Q: The target is a gliding motility-associated C-terminal domain-containing protein from Cytophagales, possibly just one domain of it: MTVNGDNINDTWYIKNIEYYPNCRIQVFTRWGNKVYESTGYNEPWNGTYNGKPLPMAAYYYIIDLGMNEKPVSGSITLIK

The binder is a nanobody, numbered sequentially along its chain, and starts as: EVQLVESGGGLVQAGGSLRLSCVASGIGQLSPDLAWYRQPPGNERDWVATIIINYPSYADSVKGRFTVSRDNAKNTLYLQMNSLEPEDTATYYCWDDEYEIWGQGTLVTVSS

A model of the two together, with the target as the first chain:
Amino acid sequence: MTVNGDNINDTWYIKNIEYYPNCRIQVFTRWGNKVYESTGYNEPWNGTYNGKPLPMAAYYYIIDLGMNEKPVSGSITLIK
Amino acid sequence: EVQLVESGGGLVQAGGSLRLSCVASGIGQLSPDLAWYRQPPGNERDWVATIIINYPSYADSVKGRFTVSRDNAKNTLYLQMNSLEPEDTATYYCWDDEYEIWGQGTLVTVSS
């Protein structure tokens, strides 16, 4: 399965993530501050932290699918 | 040109420790997303650990024994290996996901 995130309008879409209800998703600033985390993707990330929009920047993610394999990782750019 | 050079491998007795280093050259700073892999003799290359910025992830077989870390000032990725077992014998490689490059590898041999 390929997981591919992009920033479409209001929420971050992650292809095929619905097949992994026990996945762990974390998103960080470039300085290492966690701005989102979830088990499963039931409340998709909309580029906010504590109810406030995050700055335009690159953010880094880790998606652990729970399969004892390298987590899916990469970056996502928020654009305003 | 970006290059990765591993060092710190060697022969160690079971229960022992080693710290591997991976030095990056040809870039101003380390990529955010770096990993360690290993290739046991006669086997495929297996994932060991990943660090993105300062958040590590580990394969189940090494959790609690290995620690990945980075020093951005030295352009160096580390792997601290404790409580080594003979099954940890392998050539260890660092991987830079941004540049899609491997280092040359450093051999770790764990004797019983």

Where do they meet?

A: The site spans target strand residues, including Phe28, Tyr60, Ile62, Asp64 and Ser73, and the loops Arg30–Gly32 and Met67–Pro71. The nanobody initially uses CDR1, CDR2 and framework residues Trp47 and Asp60. All structures and binding outcomes here are computed predictions, not measurements.

Q: In CDR1, Asp33 hydrogen-bonds to target Ser73. What does p.Asp33Gly do?

A: The mutant ranks about level with the parent, the best design so far, and is dropped. Glycine makes no lasting contact, but binder Asp97 picks up Ser73 and target Lys70, which may compensate.

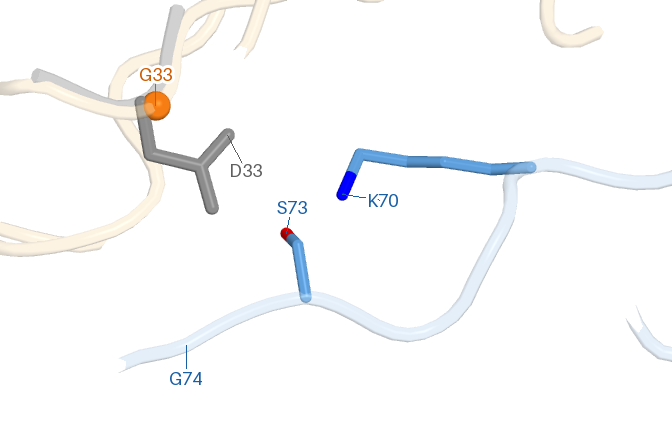
p.Asp33Gly near target Lys70, Ser73 and Gly74, with the old side chain gray, the new orange and the target blue. In every panel, a dashed line is a polar contact in that particular model; only those that persist from model to model count as bonds in the text.

Q: In CDR2, Thr50 touches target Lys70, and Ile53 touches Arg30 and Tyr60. What about p.Thr50Tyr with p.Ile53Phe?

A: The pair ranks better and becomes the parent. Tyr50 lies against target Ile62, Lys70 and Pro71, while Phe53 reaches Phe28, Arg30, Trp31, Gly32 and Tyr60. The rings probably cover more surface, though this mutant cannot separate their contributions.

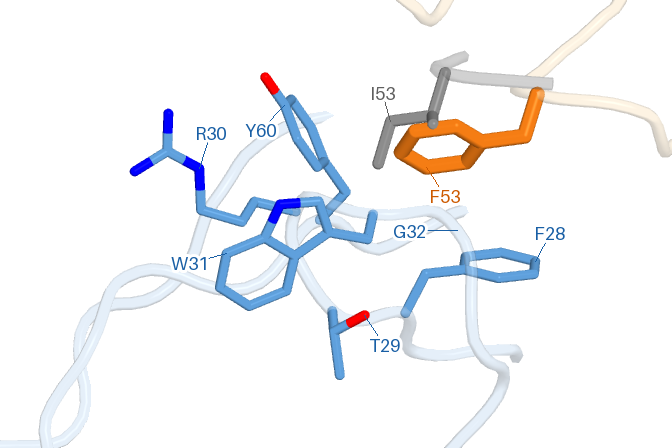
p.Ile53Phe among target Phe28, Arg30, Trp31, Gly32 and Tyr60.

Q: Ser57 in CDR2 rests against target Pro71. And p.Ser57Lys?

A: It ranks better and is kept. Lysine retains Pro71, forms a salt bridge with target Asp64 and hydrogen-bonds to the backbone of Met67 and Glu69. Its length and charge seem to suit this cluster of oxygens.

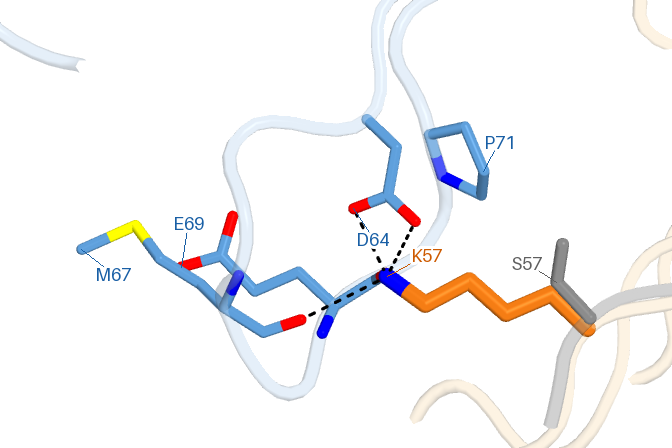
p.Ser57Lys with target Asp64, Met67, Glu69 and Pro71.

Q: Asp33 now grazes target Tyr60 and Ser73, Tyr50 meets Ile62, Lys70 and Pro71, and CDR2's Ala59 brushes Asn68. How do p.Asp33Lys, p.Tyr50Arg and p.Ala59Leu fare together?

A: Far worse, with no reliable binding arrangement predicted, so the parent stays. Two added positive charges near target Lys70 may be unfavorable, but no single substitution can be blamed.

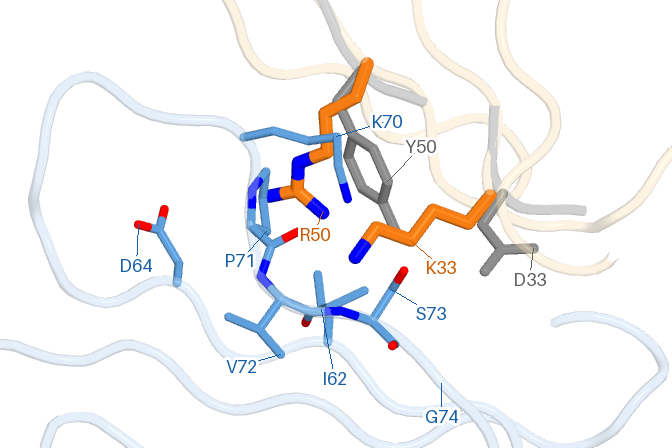
p.Tyr50Arg and p.Asp33Lys overlaid on the parent's pose, near target Ile62, Lys70, Pro71 and Ser73.

Q: Phe53 sits among target Phe28, Arg30–Gly32 and Tyr60. What if p.Phe53Ile reverses it alone?

A: The mutant ranks far worse and is discarded. It cannot be placed on the target with confidence, suggesting that the flat ring anchors the interface as branched isoleucine cannot.

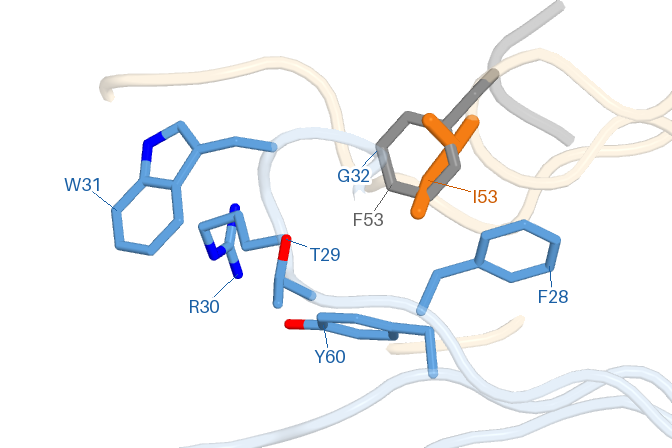
p.Phe53Ile beside target Phe28, Arg30, Trp31 and Tyr60.

Q: CDR1's Pro32 touches target Tyr60, Asp33 skims Tyr60 and Ser73, and CDR3's Asp97 bonds with Lys70 and Ser73. What comes of p.Pro32Lys, p.Asp33Arg and p.Asp97Val?

A: This set ranks far worse and is rejected, its docking uncertain. It removes two acids and adds two bases near target Arg30 and Lys70, so repulsion is plausible, though the individual effects are unresolved.

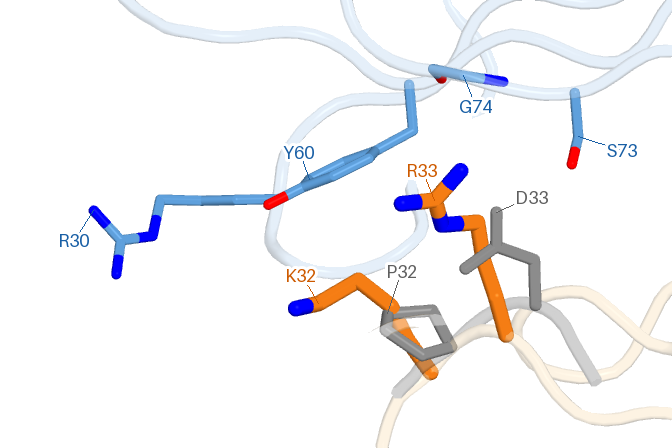
p.Asp33Arg and p.Pro32Lys near target Arg30, Tyr60 and Ser73.

Q: Asp97 has that salt bridge to target Lys70 and hydrogen bond to Ser73. What about p.Asp97His?

A: Histidine ranks better and carries forward. The salt bridge goes, but the ring lies against Ser73 and hydrogen-bonds to its backbone, while binder Ala35 meets Lys70. A close fit at the strand may matter more than the charge pair.

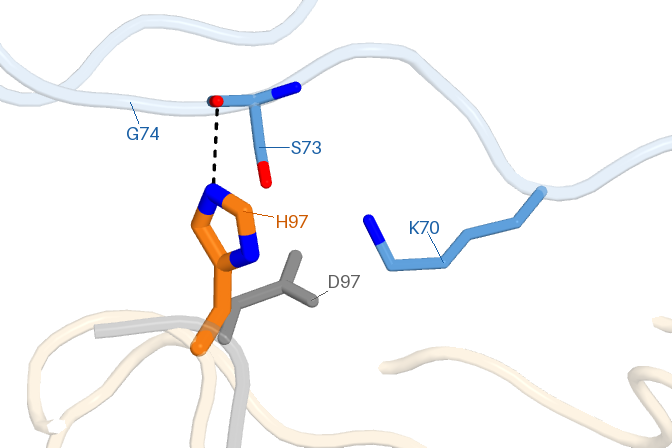
p.Asp97His with target Lys70, Ser73 and Gly74.

Q: Pro32 touches target Tyr60, while Leu30 in CDR1 and Pro56 in CDR2 have no regular partners. How about p.Leu30Asp, p.Pro32Ile and p.Pro56Lys?

A: Together they rank better, giving a new parent. Asp30 forms a salt bridge with target Arg30, Ile32 keeps the Tyr60 contact, and Lys56 finds no partner. The bridge may help, but replacing two prolines could also relax the loops.

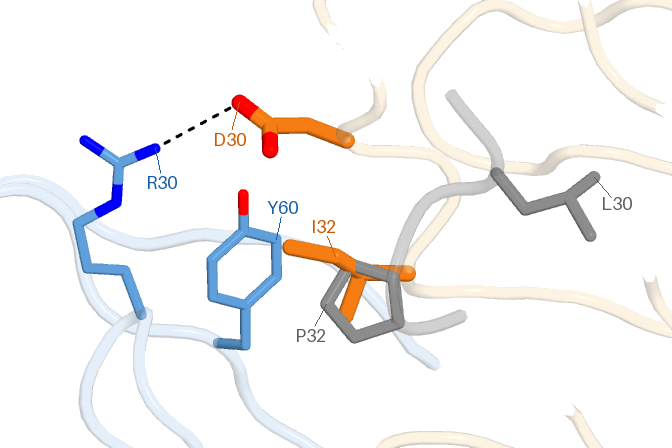
p.Pro32Ile and p.Leu30Asp with target Arg30 and Tyr60.

Q: CDR1's Ser31 has no stable contact, and Tyr50 spans target Ile62, Lys70 and Pro71. What do p.Ser31Leu and p.Tyr50Thr do?

A: The ranking hardly moves, and the parent stands. Leu31 engages nothing and Thr50 keeps only Pro71, but binder Ile52 now reaches Ile62, perhaps covering for the lost ring.

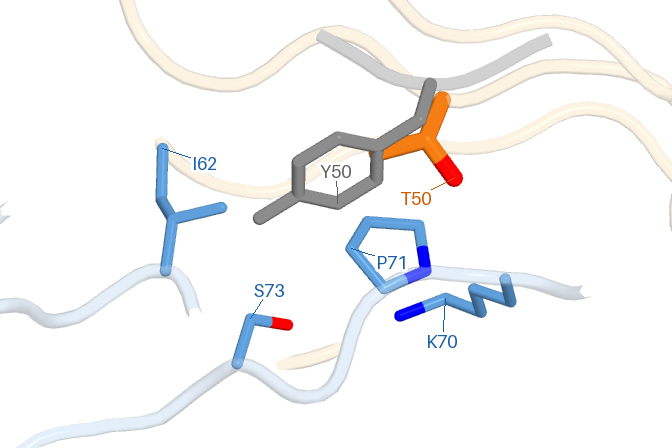
p.Tyr50Thr near target Ile62, Lys70, Pro71 and Ser73.

Q: Phe53 still meets target Phe28, Arg30–Gly32 and Tyr60. How does p.Phe53Ile fare in this parent?

A: Again it ranks far worse and is dropped. Isoleucine touches only Gly32, so losing the ring's contacts with Phe28, Arg30, Trp31 and Tyr60 is the likely cost.

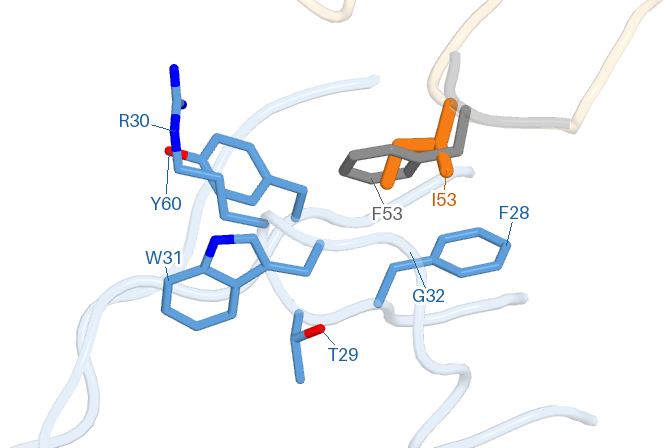
p.Phe53Ile with target Phe28, Arg30, Trp31, Gly32 and Tyr60.

Q: Glu98 in CDR3 hydrogen-bonds to target Tyr60. And p.Glu98Leu?

A: It ranks about the same, so glutamate stays. Leucine leans on Tyr60 instead; tyrosine offers both a hydroxyl and a ring, and either contact appears to serve.

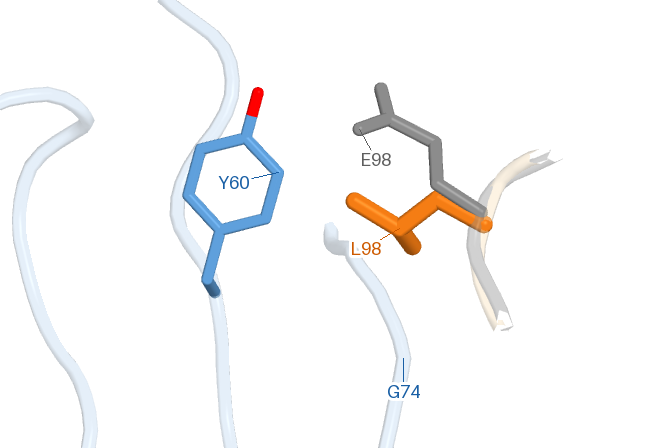
p.Glu98Leu near target Tyr60 and Gly74.

Q: Asp33 bonds to target Ser73, Tyr50 covers Ile62, Lys70 and Pro71, and Lys57 engages Asp64, Pro71 and the loop backbone. What about p.Asp33Ser, p.Tyr50Glu and p.Lys57Asp?

A: The mutant ranks far worse, lacks a dependable modelled complex and is set aside. Asp57 would face target Asp64, and Glu50 would put charge against Ile62 and Pro71. Either could hurt, but neither is isolated.

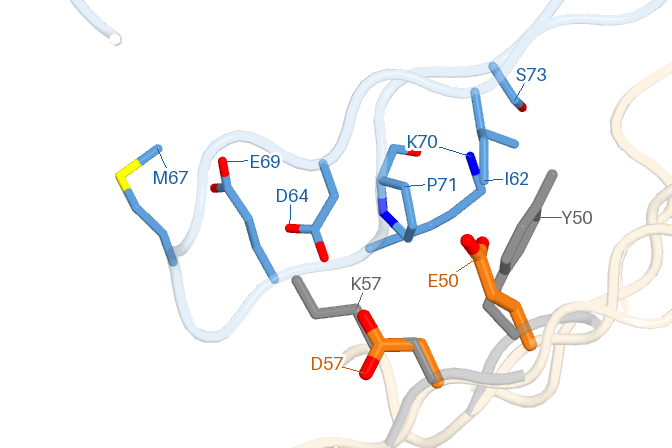
p.Lys57Asp and p.Tyr50Glu overlaid on the parent's pose, near target Ile62, Asp64, Glu69, Lys70 and Pro71.

Q: Tyr50 has those same partners, and CDR3's Glu100 has no consistent one. What follows from p.Tyr50Thr with p.Glu100Gln?

A: They rank alongside the parent, which remains. Thr50 touches target Lys70 and Pro71, and Gln100 stays uninvolved. Binder Ile52 takes up Ile62 and Asp33 pairs with Lys70, possibly offsetting the smaller side chain.

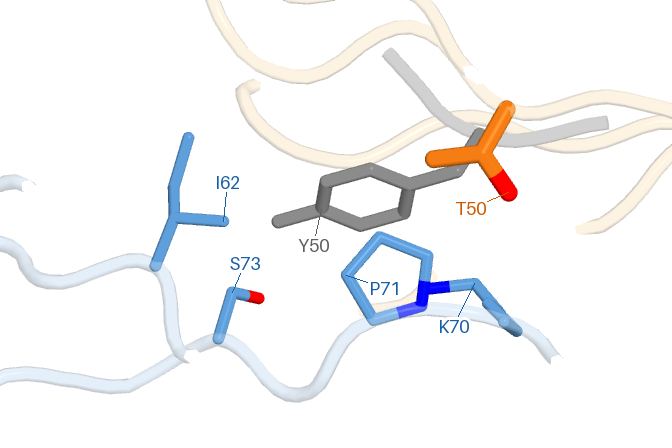
p.Tyr50Thr beside target Ile62, Lys70, Pro71 and Ser73.

Q: Asp30 pairs with target Arg30, while CDR2's Tyr55 lies against Ile62 and Pro71 and hydrogen-bonds to Asp64. What about p.Asp30Asn with p.Tyr55Gly?

A: That combination ranks far worse and is not kept. Neither new residue holds a contact, so the drop could reflect the lost salt bridge, the missing tyrosine or both.

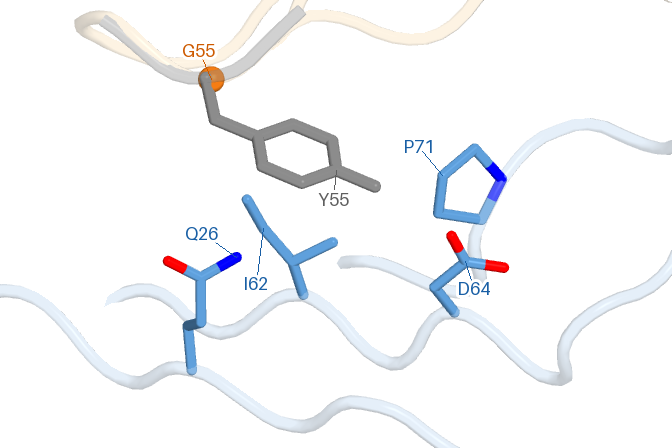
p.Tyr55Gly near target Gln26, Ile62, Asp64 and Pro71.

Q: How does p.Tyr50Thr do alone, replacing the ring against target Ile62, Lys70 and Pro71?

A: There is little change in rank, and tyrosine is retained. Threonine keeps Lys70 and Pro71, with binder Ile52 again reaching Ile62. The ring looks dispensable here, suggesting that the earlier paired gain owes more to Phe53.

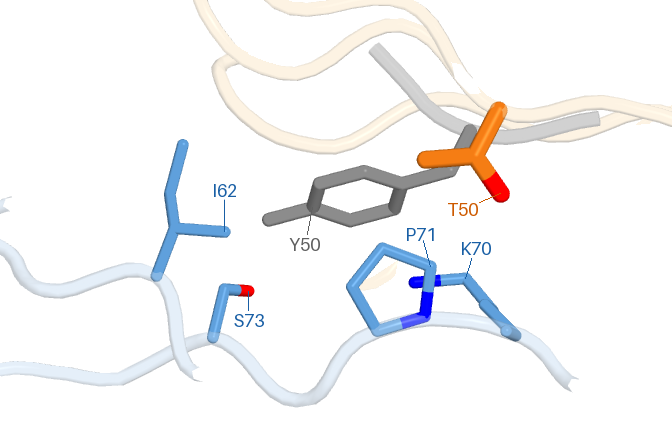
p.Tyr50Thr with target Ile62, Lys70 and Pro71.

Q: Tyr50 and Tyr55 both touch target Ile62 and Pro71; the first also meets Lys70, the second Asp64. What do p.Tyr50Phe and p.Tyr55Val give?

A: A mutant that ranks far worse, leaving the parent in place. Phe50 preserves its contacts, whereas Val55 touches Phe28 and Ile62 but loses Pro71 and the Asp64 hydrogen bond. Since position 50 tolerates threonine, position 55 is the likelier cause, though it never changes alone.

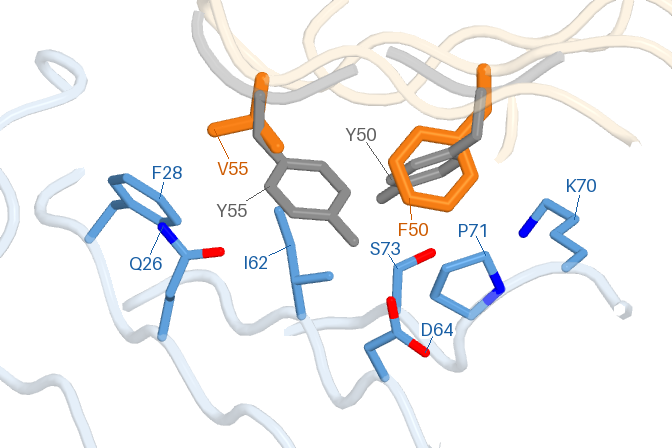
p.Tyr50Phe and p.Tyr55Val near target Phe28, Ile62, Asp64, Lys70 and Pro71.

Q: Which design is best overall?

A: The one carrying p.Leu30Asp, p.Pro32Ile, p.Thr50Tyr, p.Ile53Phe, p.Pro56Lys, p.Ser57Lys and p.Asp97His. It ranks far better than the start, with a confidently predicted interface: EVQLVESGGGLVQAGGSLRLSCVASGIGQDSIDLAWYRQPPGNERDWVAYIIFNYKKYADSVKGRFTVSRDNAKNTLYLQMNSLEPEDTATYYCWDHEYEIWGQGTLVTVSS

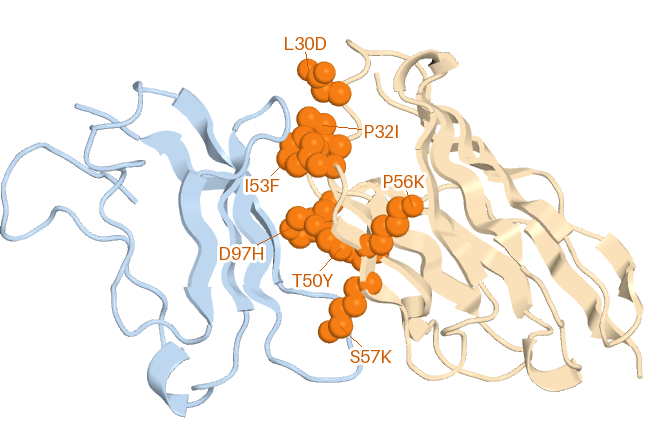
The final complex, with the target pale blue, the binder pale orange and the substituted side chains as orange spheres.

Q: What does this target want from a binder?

A: The predictions most clearly favor phenylalanine at binder position 53, against target Phe28, Arg30–Gly32 and Tyr60. They also favor lysine at 57 for Asp64 and the nearby loop backbone, and histidine at 97 against Ser73. Tyrosine at 55, linking Ile62, Pro71 and Asp64, and aspartate at 30, facing Arg30, look useful on less direct evidence. Position 50 accepts tyrosine or threonine, and 98 glutamate or leucine.

They argue against isoleucine at 53. More tentatively, since these changes come in groups, they disfavor small residues at 55, an acid at 57, charge at 50, and bases at 32 or 33 near the target's Arg30 and Lys70.